Mutating a nanobody against a MoaD/ThiS family protein

The target is a MoaD/ThiS family protein from an Elusimicrobiota bacterium: MNYTIECEVFGALQKKIKKNKFTLKIKEGTTYEQLLTKSLKFSPEHSRHLTIISNSKSVGDFSEKIPNKANIKVLMAIGGG

The starting nanobody binder, numbered sequentially along its chain, is: QVQLQESGGGLVQAGGSLRLSCAASGSISSDVLRGWYRQAPGKQREFVAISFGRPTAYAGSVKGRFTISRDNAKNTVYLQMNSLEPEDTAVYYCNVDYSSREYWGQGTQVTVSA

This is the structural model for those sequences.
């Protein structure tokens, strides 16, 4: 079963991803880690420096499955602003 | 319900500085994504800066000149704008992404004269 999600990337991530905001179709059971590495093509090393906000809440465990119609925002997990 | 009130806009000469404030009504945790967007005449609203606790991101055109910060005790987010340019002229909107909803303020006008 295919899920549809909305993604938005911010800051320097916009240079790697041609679009700032876009829709993706993903298979049911896709994890946040798989979204980053397989759909968005971030390396595993780069992925551990990212913050994911899904439906207004941070994702602490990237092995969690993405719900259908999730609104996902991705930014660098750099402290200090 | 979240209500947002922006302040701090105005007219400033190029090279000057302004600090925008956005006070939120009600209790919002530190795990809330807060941001600033802007819309210049005839253009689409564009991202300026966001903060989710410690992580932040800036639009390339403002990085190094603008700083987003917050005061949790006052439930307020700020945008410090330095080295302002005429191209920064826009209505600046505060945004909060909370409880699966986006909330927007009414906007505050920033005008940078040459």
């Amino acid at each position: 079963m295919n899920y549809t999600i909305e993604c938005e990337v911010f800051g320097a991530l916009q240079k790697k991803i041609k679009k700032n905001k876009f829709t993706l179709k993903i298979k049911e059971g896709t994890t946040y880690e798989q979204l980053l590495t397989k759909s968005l093509k971030f390396s595993p090393e780069h992925s551990r420096h990212l913050t994911i906000i899904s439906n207004s809440k941070s994702v602490g465990d990237f092995s969690e499955k993405i719900p259908n119609k999730a609104n996902i925002k991705v930014l660098m997990a750099i402290g200090g602003g | 319900q979240v209500q947002l009130q922006e302040s701090g806009g105005g007219l400033v000469q190029a090279g000057g500085s302004l600090r925008l404030s956005c006070a939120a009504s009600g209790s919002i945790s530190s795990d809330v994504l807060r941001g600033w967007y802007r819309q210049a005449p005839g253009k689409q609203r564009e991202f300026v800066a966001i903060s989710f606790g410690r992580p932040t991101a800036y639009a390339g055109s403002v990085k190094g000149r603008f700083t987003i910060s917050r005061d949790n005790a006052k439930n307020t987010v700020y945008l410090q704008m330095n080295s302002l340019e005429p191209e920064d002229t826009a209505v600046y909107y505060c945004n909060v992404d909370y409880s699966s909803r986006e909330y927007w303020g009414q906007g505050t006008q920033v005008t940078v004269s040459a």

Nothing here comes from measurement; every structure and every effect on binding is a computed prediction.

1. If binder alanine 57 is changed to methionine and serine 100 to threonine, the nanobody is predicted to bind worse. In the starting design, Ala57 in CDR2 rests against target Phe10, and Ser100 in CDR3 makes a backbone hydrogen bond to target Ser56. The mutant cannot be placed reliably on the target. Methionine may be too bulky beside Phe10, but the two mutations are not separated. The starting sequence remains the working design.

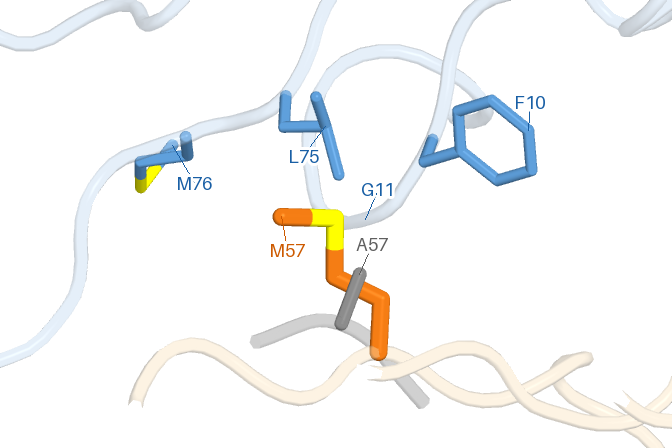
Alanine 57 to methionine near target Phe10, Gly11, Leu75 and Met76, with the old side chain gray, the new one orange and target residues blue. Throughout, dashed lines are the polar contacts of just the one model drawn; a bond that most other predictions lack is treated as absent in the text.

2. In simulations of the complex, the mutant with aspartate 97 to asparagine and glutamate 102 to tyrosine is predicted to bind far less favorably than the working design. Both original CDR3 residues form salt bridges with target Lys73, and Asp97 also lies against target Ser56 and hydrogen bonds to it. No dependable binding arrangement emerges for the mutant. Removing both negative charges from around the lysine is the likely cause, and both acids are kept.

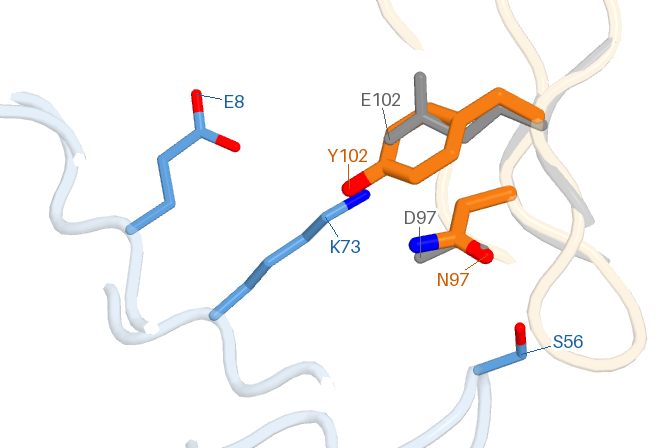
Aspartate 97 to asparagine and glutamate 102 to tyrosine, overlaid on the earlier design's pose, with target Glu8, Ser56 and Lys73.

3. When isoleucine 50 to arginine and serine 99 to aspartate are modeled together, the complex is greatly destabilized. Binder Ile50 sits against target Phe10 and Leu75, whereas Ser99 only grazes target Ser56. The mutant's position on the target is uncertain. Burying a charged arginine against two hydrophobic side chains is a plausible penalty, although the aspartate may contribute. Neither mutation is retained.

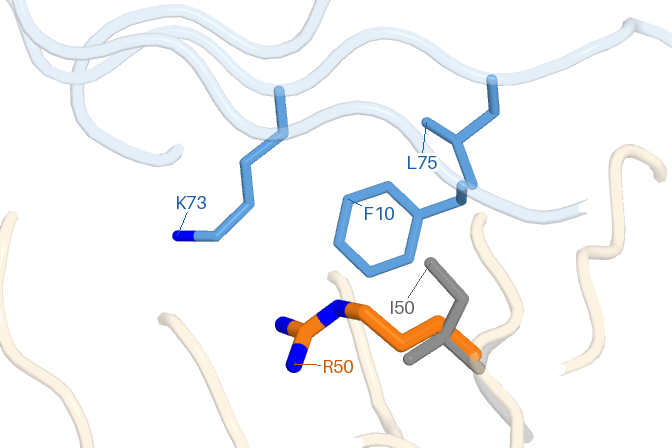
Isoleucine 50 to arginine, with target Phe10, Lys73 and Leu75.

4. Taken as a pair, threonine 56 to proline and tyrosine 58 to asparagine may well loosen binding, according to the prediction. Binder Thr56 brushes target Leu75, Met76, Ile78 and Gly81, and Tyr58 brushes target Gly11 and Gly81. These faint contacts do not explain the loss, and the mutant has no trustworthy placement. Proline might distort the CDR2 backbone, or the tyrosine might support the binder's fold. The pair is dropped.

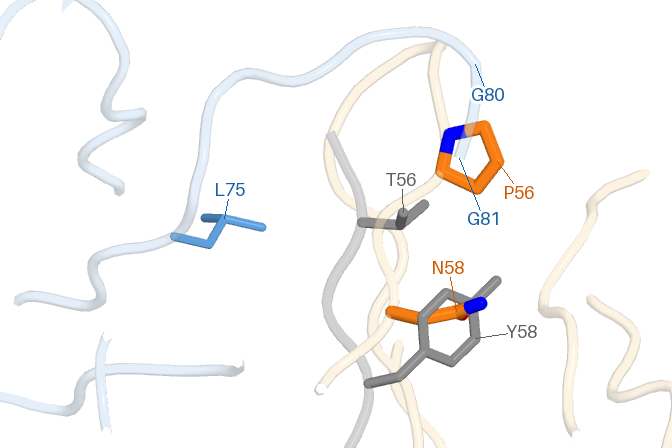
Threonine 56 to proline and tyrosine 58 to asparagine, overlaid on the earlier design's pose, with target Leu75, Gly80 and Gly81.

5. For glutamate 102 to aspartate, the computed binding is roughly at parity with the working design. Binder Asp102 forms a salt bridge with target Lys73, just as the glutamate does. The carboxylate apparently still reaches its partner from a side chain one carbon shorter. With no clear gain, the working design keeps Glu102.

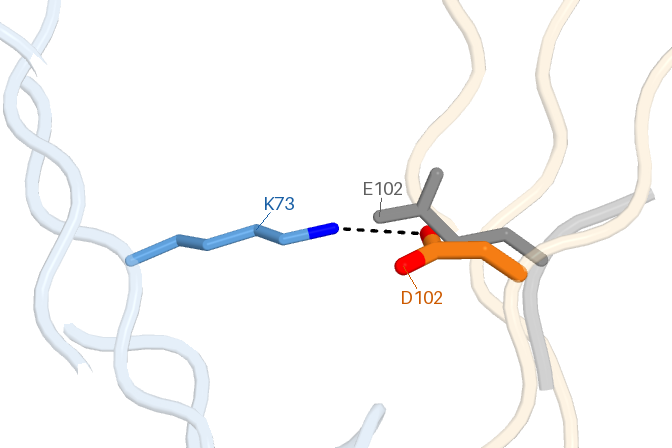
Glutamate 102 to aspartate, with target Lys73.

6. Upon mutation of serine 99 to glutamine and serine 100 to arginine, the complex is predicted to form about as readily. Binder position 99 still only skims target Ser56. Arg100 preserves the backbone hydrogen bond to that serine and adds contact with target Asn55, to no evident benefit. A bond made through the backbone can plausibly survive very different side chains. Both binder serines stay.

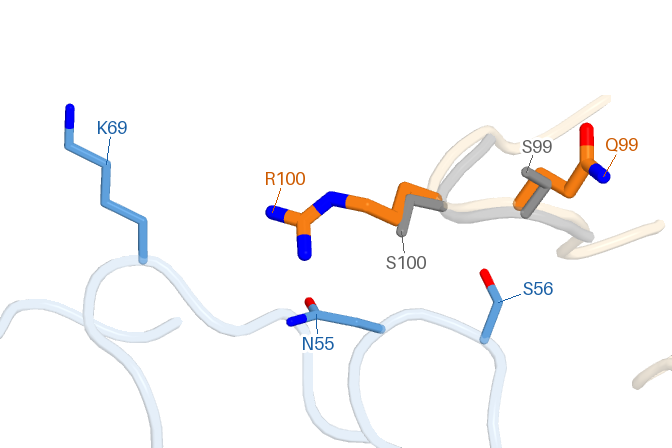
Serine 99 to glutamine and serine 100 to arginine, with target Asn55, Ser56 and Lys69.

7. If proline 55 to isoleucine, serine 100 to glycine and glutamate 102 to aspartate are combined, the nanobody is expected to bind better. Ile55 covers target Thr51, Leu75 and Ala77, as proline does, and Gly100 keeps the backbone bond to target Ser56. Asp102 holds the salt bridge to target Lys73 and adds a hydrogen bond to target Asn71. Elsewhere in the binder, Phe52 gains contact with target Leu75, Asp97 settles against Lys73, and Tyr98 gains a backbone bond to Ser56, while Ala57 eases away from target Phe10. Since Asp102 alone makes little difference, the gain probably needs at least one of the other mutations. All three enter the working design.

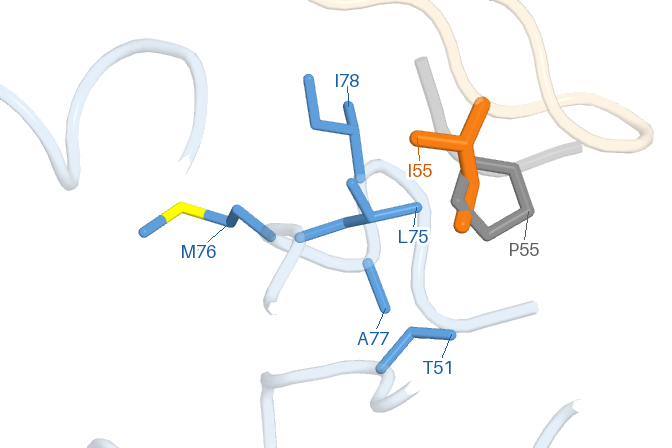
Proline 55 to isoleucine, with target Thr51, Leu75, Met76, Ala77 and Ile78.

8. In simulations, the mutant with leucine 33 to tyrosine, isoleucine 55 to phenylalanine and glycine 100 to histidine is predicted to bind less favorably than the working design. Tyr33 in CDR1 keeps leucine's contacts with target Ile53 and Lys73 and adds Phe10. Phe55 trades target Thr51 for Met76, and His100 retains the backbone bond to target Ser56. However, binder Ile50 loses its packing against target Leu75, Asp97 its packing against Lys73, and Tyr98 its bond to Ser56. The larger rings may push their neighbors out of position, and all are discarded.

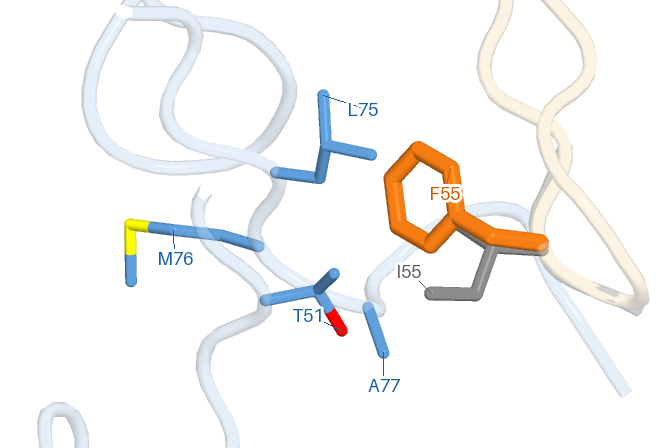
Isoleucine 55 to phenylalanine, with target Thr51, Leu75, Met76 and Ala77.

9. When alanine 59 to methionine is modeled, the complex is essentially unaffected. Neither side chain makes lasting contact with the target, so the added hydrophobic surface presumably finds nothing to bury itself against. The working design keeps Ala59.

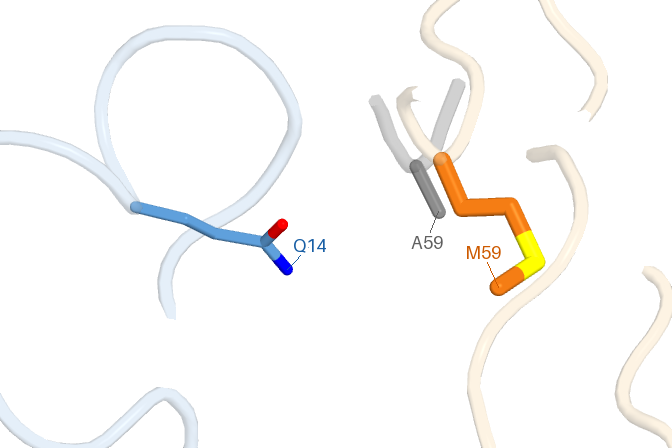
Alanine 59 to methionine, with target Gln14.

10. Taken together, valine 32 to asparagine and glycine 53 to arginine are predicted to tighten binding. Neither original residue engages the target consistently. Now Asn32 in CDR1 lightly touches target Ser56, and Arg53 in CDR2 hydrogen bonds to target Ser58. Polar side chains seem well suited to this serine-bearing loop, though the share of each mutation is unknown. Both are carried forward.

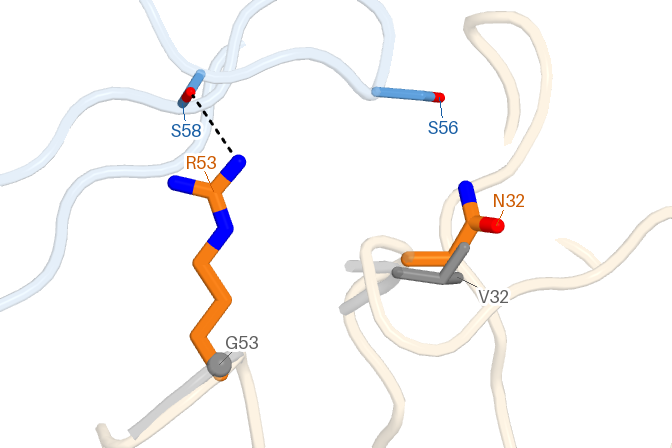
Valine 32 to asparagine and glycine 53 to arginine, with target Ser56 and Ser58.

11. For serine 99 to arginine, predicted binding comes out about level with the working design. By this stage binder Ser99 makes a backbone hydrogen bond to target Ser56, and arginine preserves it. Binder Arg53 loses its bond to target Ser58 at no apparent cost, which suggests that this bond is dispensable. Ser99 stays.

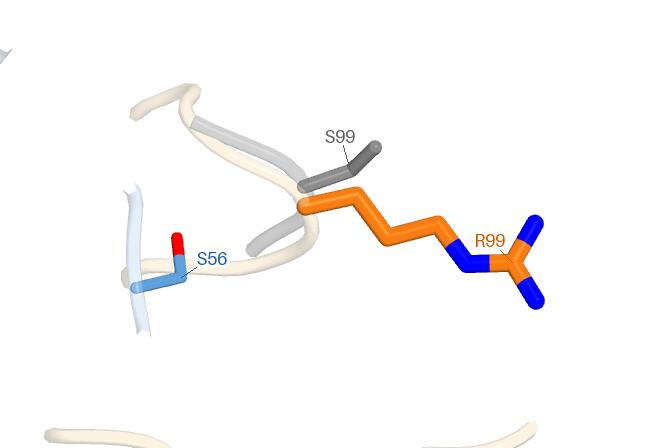
Serine 99 to arginine, with target Ser56.

12. Upon mutation of isoleucine 50 to tyrosine, the modeled complex forms less readily. Tyr50 still lies against target Phe10 and Leu75, and binder Leu33 gains contact with Phe10, but binder Ile55 loses its hold on Leu75. The larger ring probably disturbs the fit around that target leucine. The working design retains Ile50.

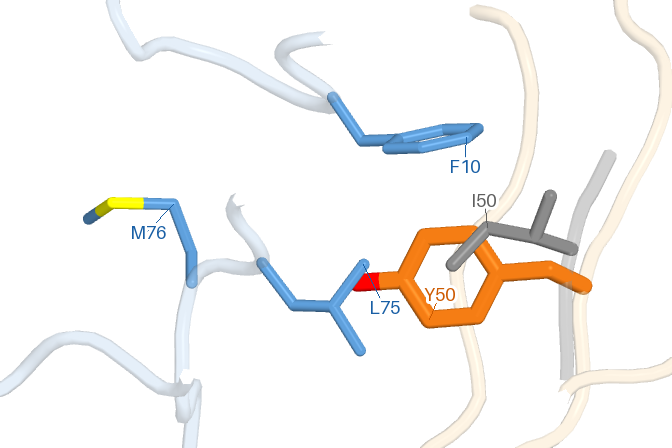
Isoleucine 50 to tyrosine, with target Phe10, Leu75 and Met76.

13. If alanine 57 is changed to aspartate, the nanobody is predicted to bind better. Alanine only grazes target Phe10 and Gly11, and aspartate extends these light contacts to target Ala12 and Met76. Binder Leu33 also comes to rest on Phe10. The carboxylate makes no hydrogen bond or salt bridge with the target, so the contacts leave the gain largely unexplained; a small shift in how the binder sits is one possibility. Asp57 joins the working design.

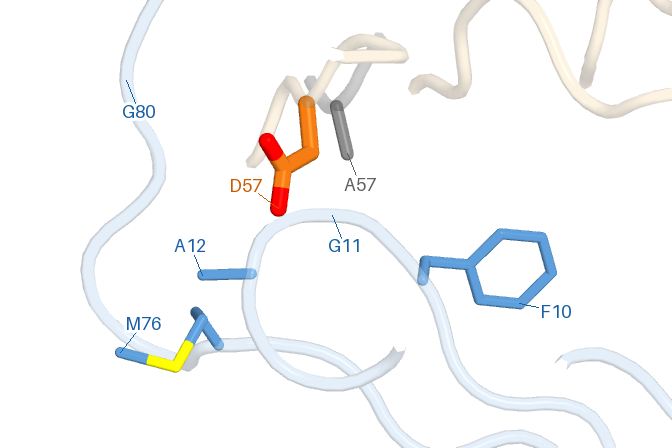
Alanine 57 to aspartate, with target Phe10, Gly11, Ala12 and Met76.

14. In simulations, the tyrosine 58 to asparagine mutant is predicted to bind less favorably than the working design. Either residue makes only glancing contact with target Gly11, so the interface offers no explanation. This mutation is also part of the unfavorable mutant 4, and its cost in isolation suggests that the ring helps to shape CDR2. Tyr58 is kept.

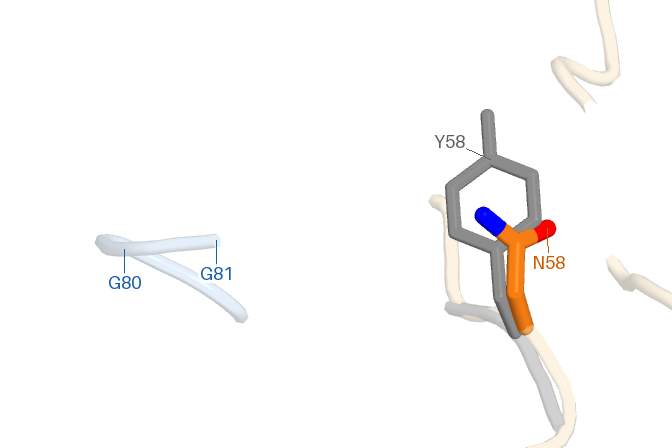
Tyrosine 58 to asparagine, with target Gly80 and Gly81.

15. When aspartate 57 to glycine is modeled, the complex is destabilized. The light contacts with target Phe10, Gly11, Ala12 and Met76 give way to a faint one with target Gly81. Glycine may leave a gap or make the binder's backbone too flexible. Alongside the alanine and methionine results, this hints that a modestly sized side chain fits best here. Asp57 remains.

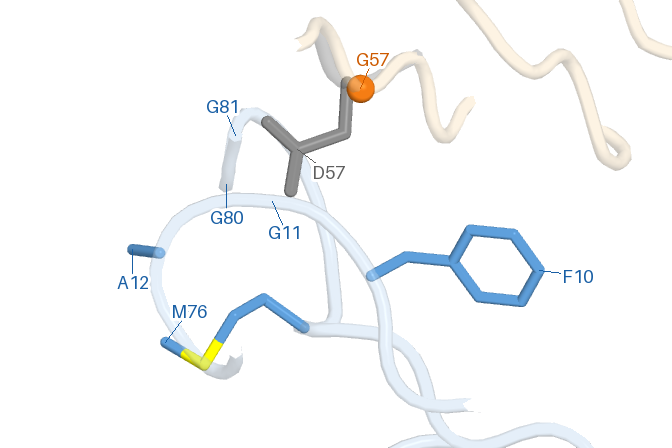
Aspartate 57 to glycine, with target Phe10, Gly11, Ala12, Met76 and Gly81.

16. Taken alone, serine 99 to glycine is expected to make binding far weaker. The backbone hydrogen bond to target Ser56 persists, so the contacts do not account for the drop. Because glutamine and arginine are tolerated at this binder position, the serine hydroxyl is unlikely to be essential. More plausibly, a second glycine beside Gly100 leaves CDR3 too mobile and costly to order on binding. The mutation is rejected.

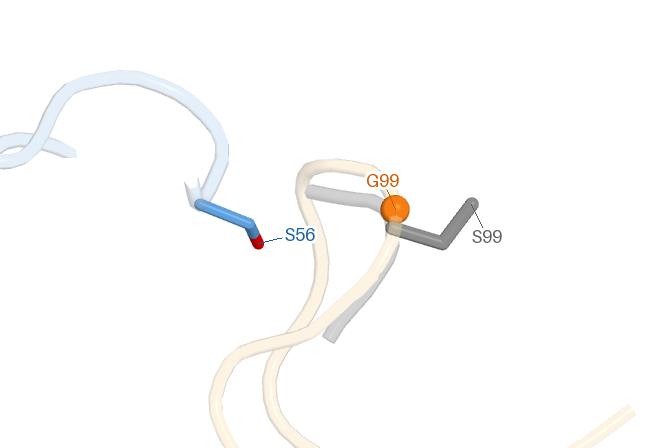
Serine 99 to glycine, with target Ser56.

17. For tyrosine 98 to asparagine, the computed result is a large loss of binding relative to the working design. Tyr98 makes a backbone hydrogen bond to target Ser56, whereas Asn98 has no persistent target contact, and binder Leu33 also slips off target Phe10. Asparagine has the same backbone atoms, so the tyrosine ring probably serves to hold CDR3 where they can reach the target. Tyr98 stays.

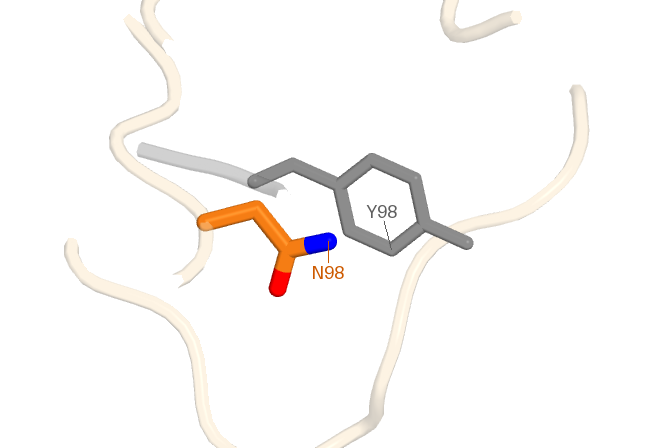
Tyrosine 98 to asparagine, with the earlier binder overlaid on the new pose and no target residue near enough to draw.

The best design overall is mutant 13: QVQLQESGGGLVQAGGSLRLSCAASGSISSDNLRGWYRQAPGKQREFVAISFRRITDYAGSVKGRFTISRDNAKNTVYLQMNSLEPEDTAVYYCNVDYSGRDYWGQGTQVTVSA

It carries valine 32 to asparagine, glycine 53 to arginine, proline 55 to isoleucine, alanine 57 to aspartate, serine 100 to glycine and glutamate 102 to aspartate. It is predicted to bind far better than the starting nanobody, with moderate confidence in the modeled interface.

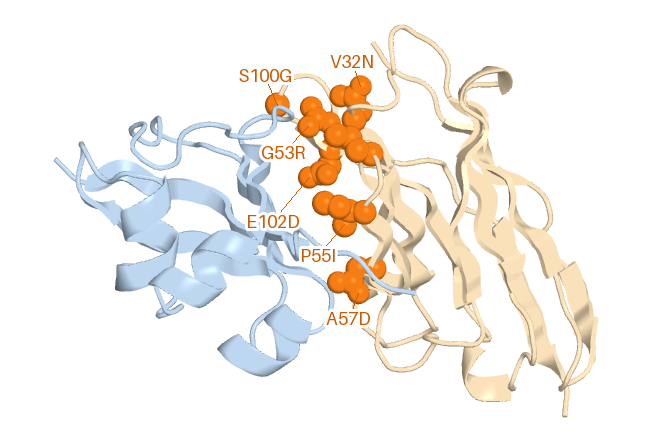
The whole final complex, with the target pale blue, the binder pale orange and the side chains that differ from the start as orange spheres.

The predictions favor a binder that covers the target's exposed strands with closely fitting hydrophobic side chains. Binder Leu33, Phe47 and Ile50 gather around target Phe10, while Phe52 and Ile55 between them cover target Thr51, Ile53, Leu75 and Ala77. Beside this patch, target Lys73 is best met by acids at binder positions 97 and 102, with Asp102 also reaching target Asn71. Framework Tyr37 adds a hydrogen bond to target Glu8.

Target Ser56 anchors CDR3 through hydrogen bonds with binder Asp97 and backbone hydrogen bonds with positions 98 to 100, an arrangement that favors tyrosine at 98 and a residue other than glycine at 99. At the binder's rim, the predictions prefer Asp57, Tyr58 and the polar pair Asn32 and Arg53, although the arginine's bond to target Ser58 is not among the final contacts. They disfavor removing both acids, putting arginine or tyrosine at 50, enlarging 33, 55 and 100 together, placing glycine at 57 or 99, and replacing Tyr58 or Tyr98 with asparagine.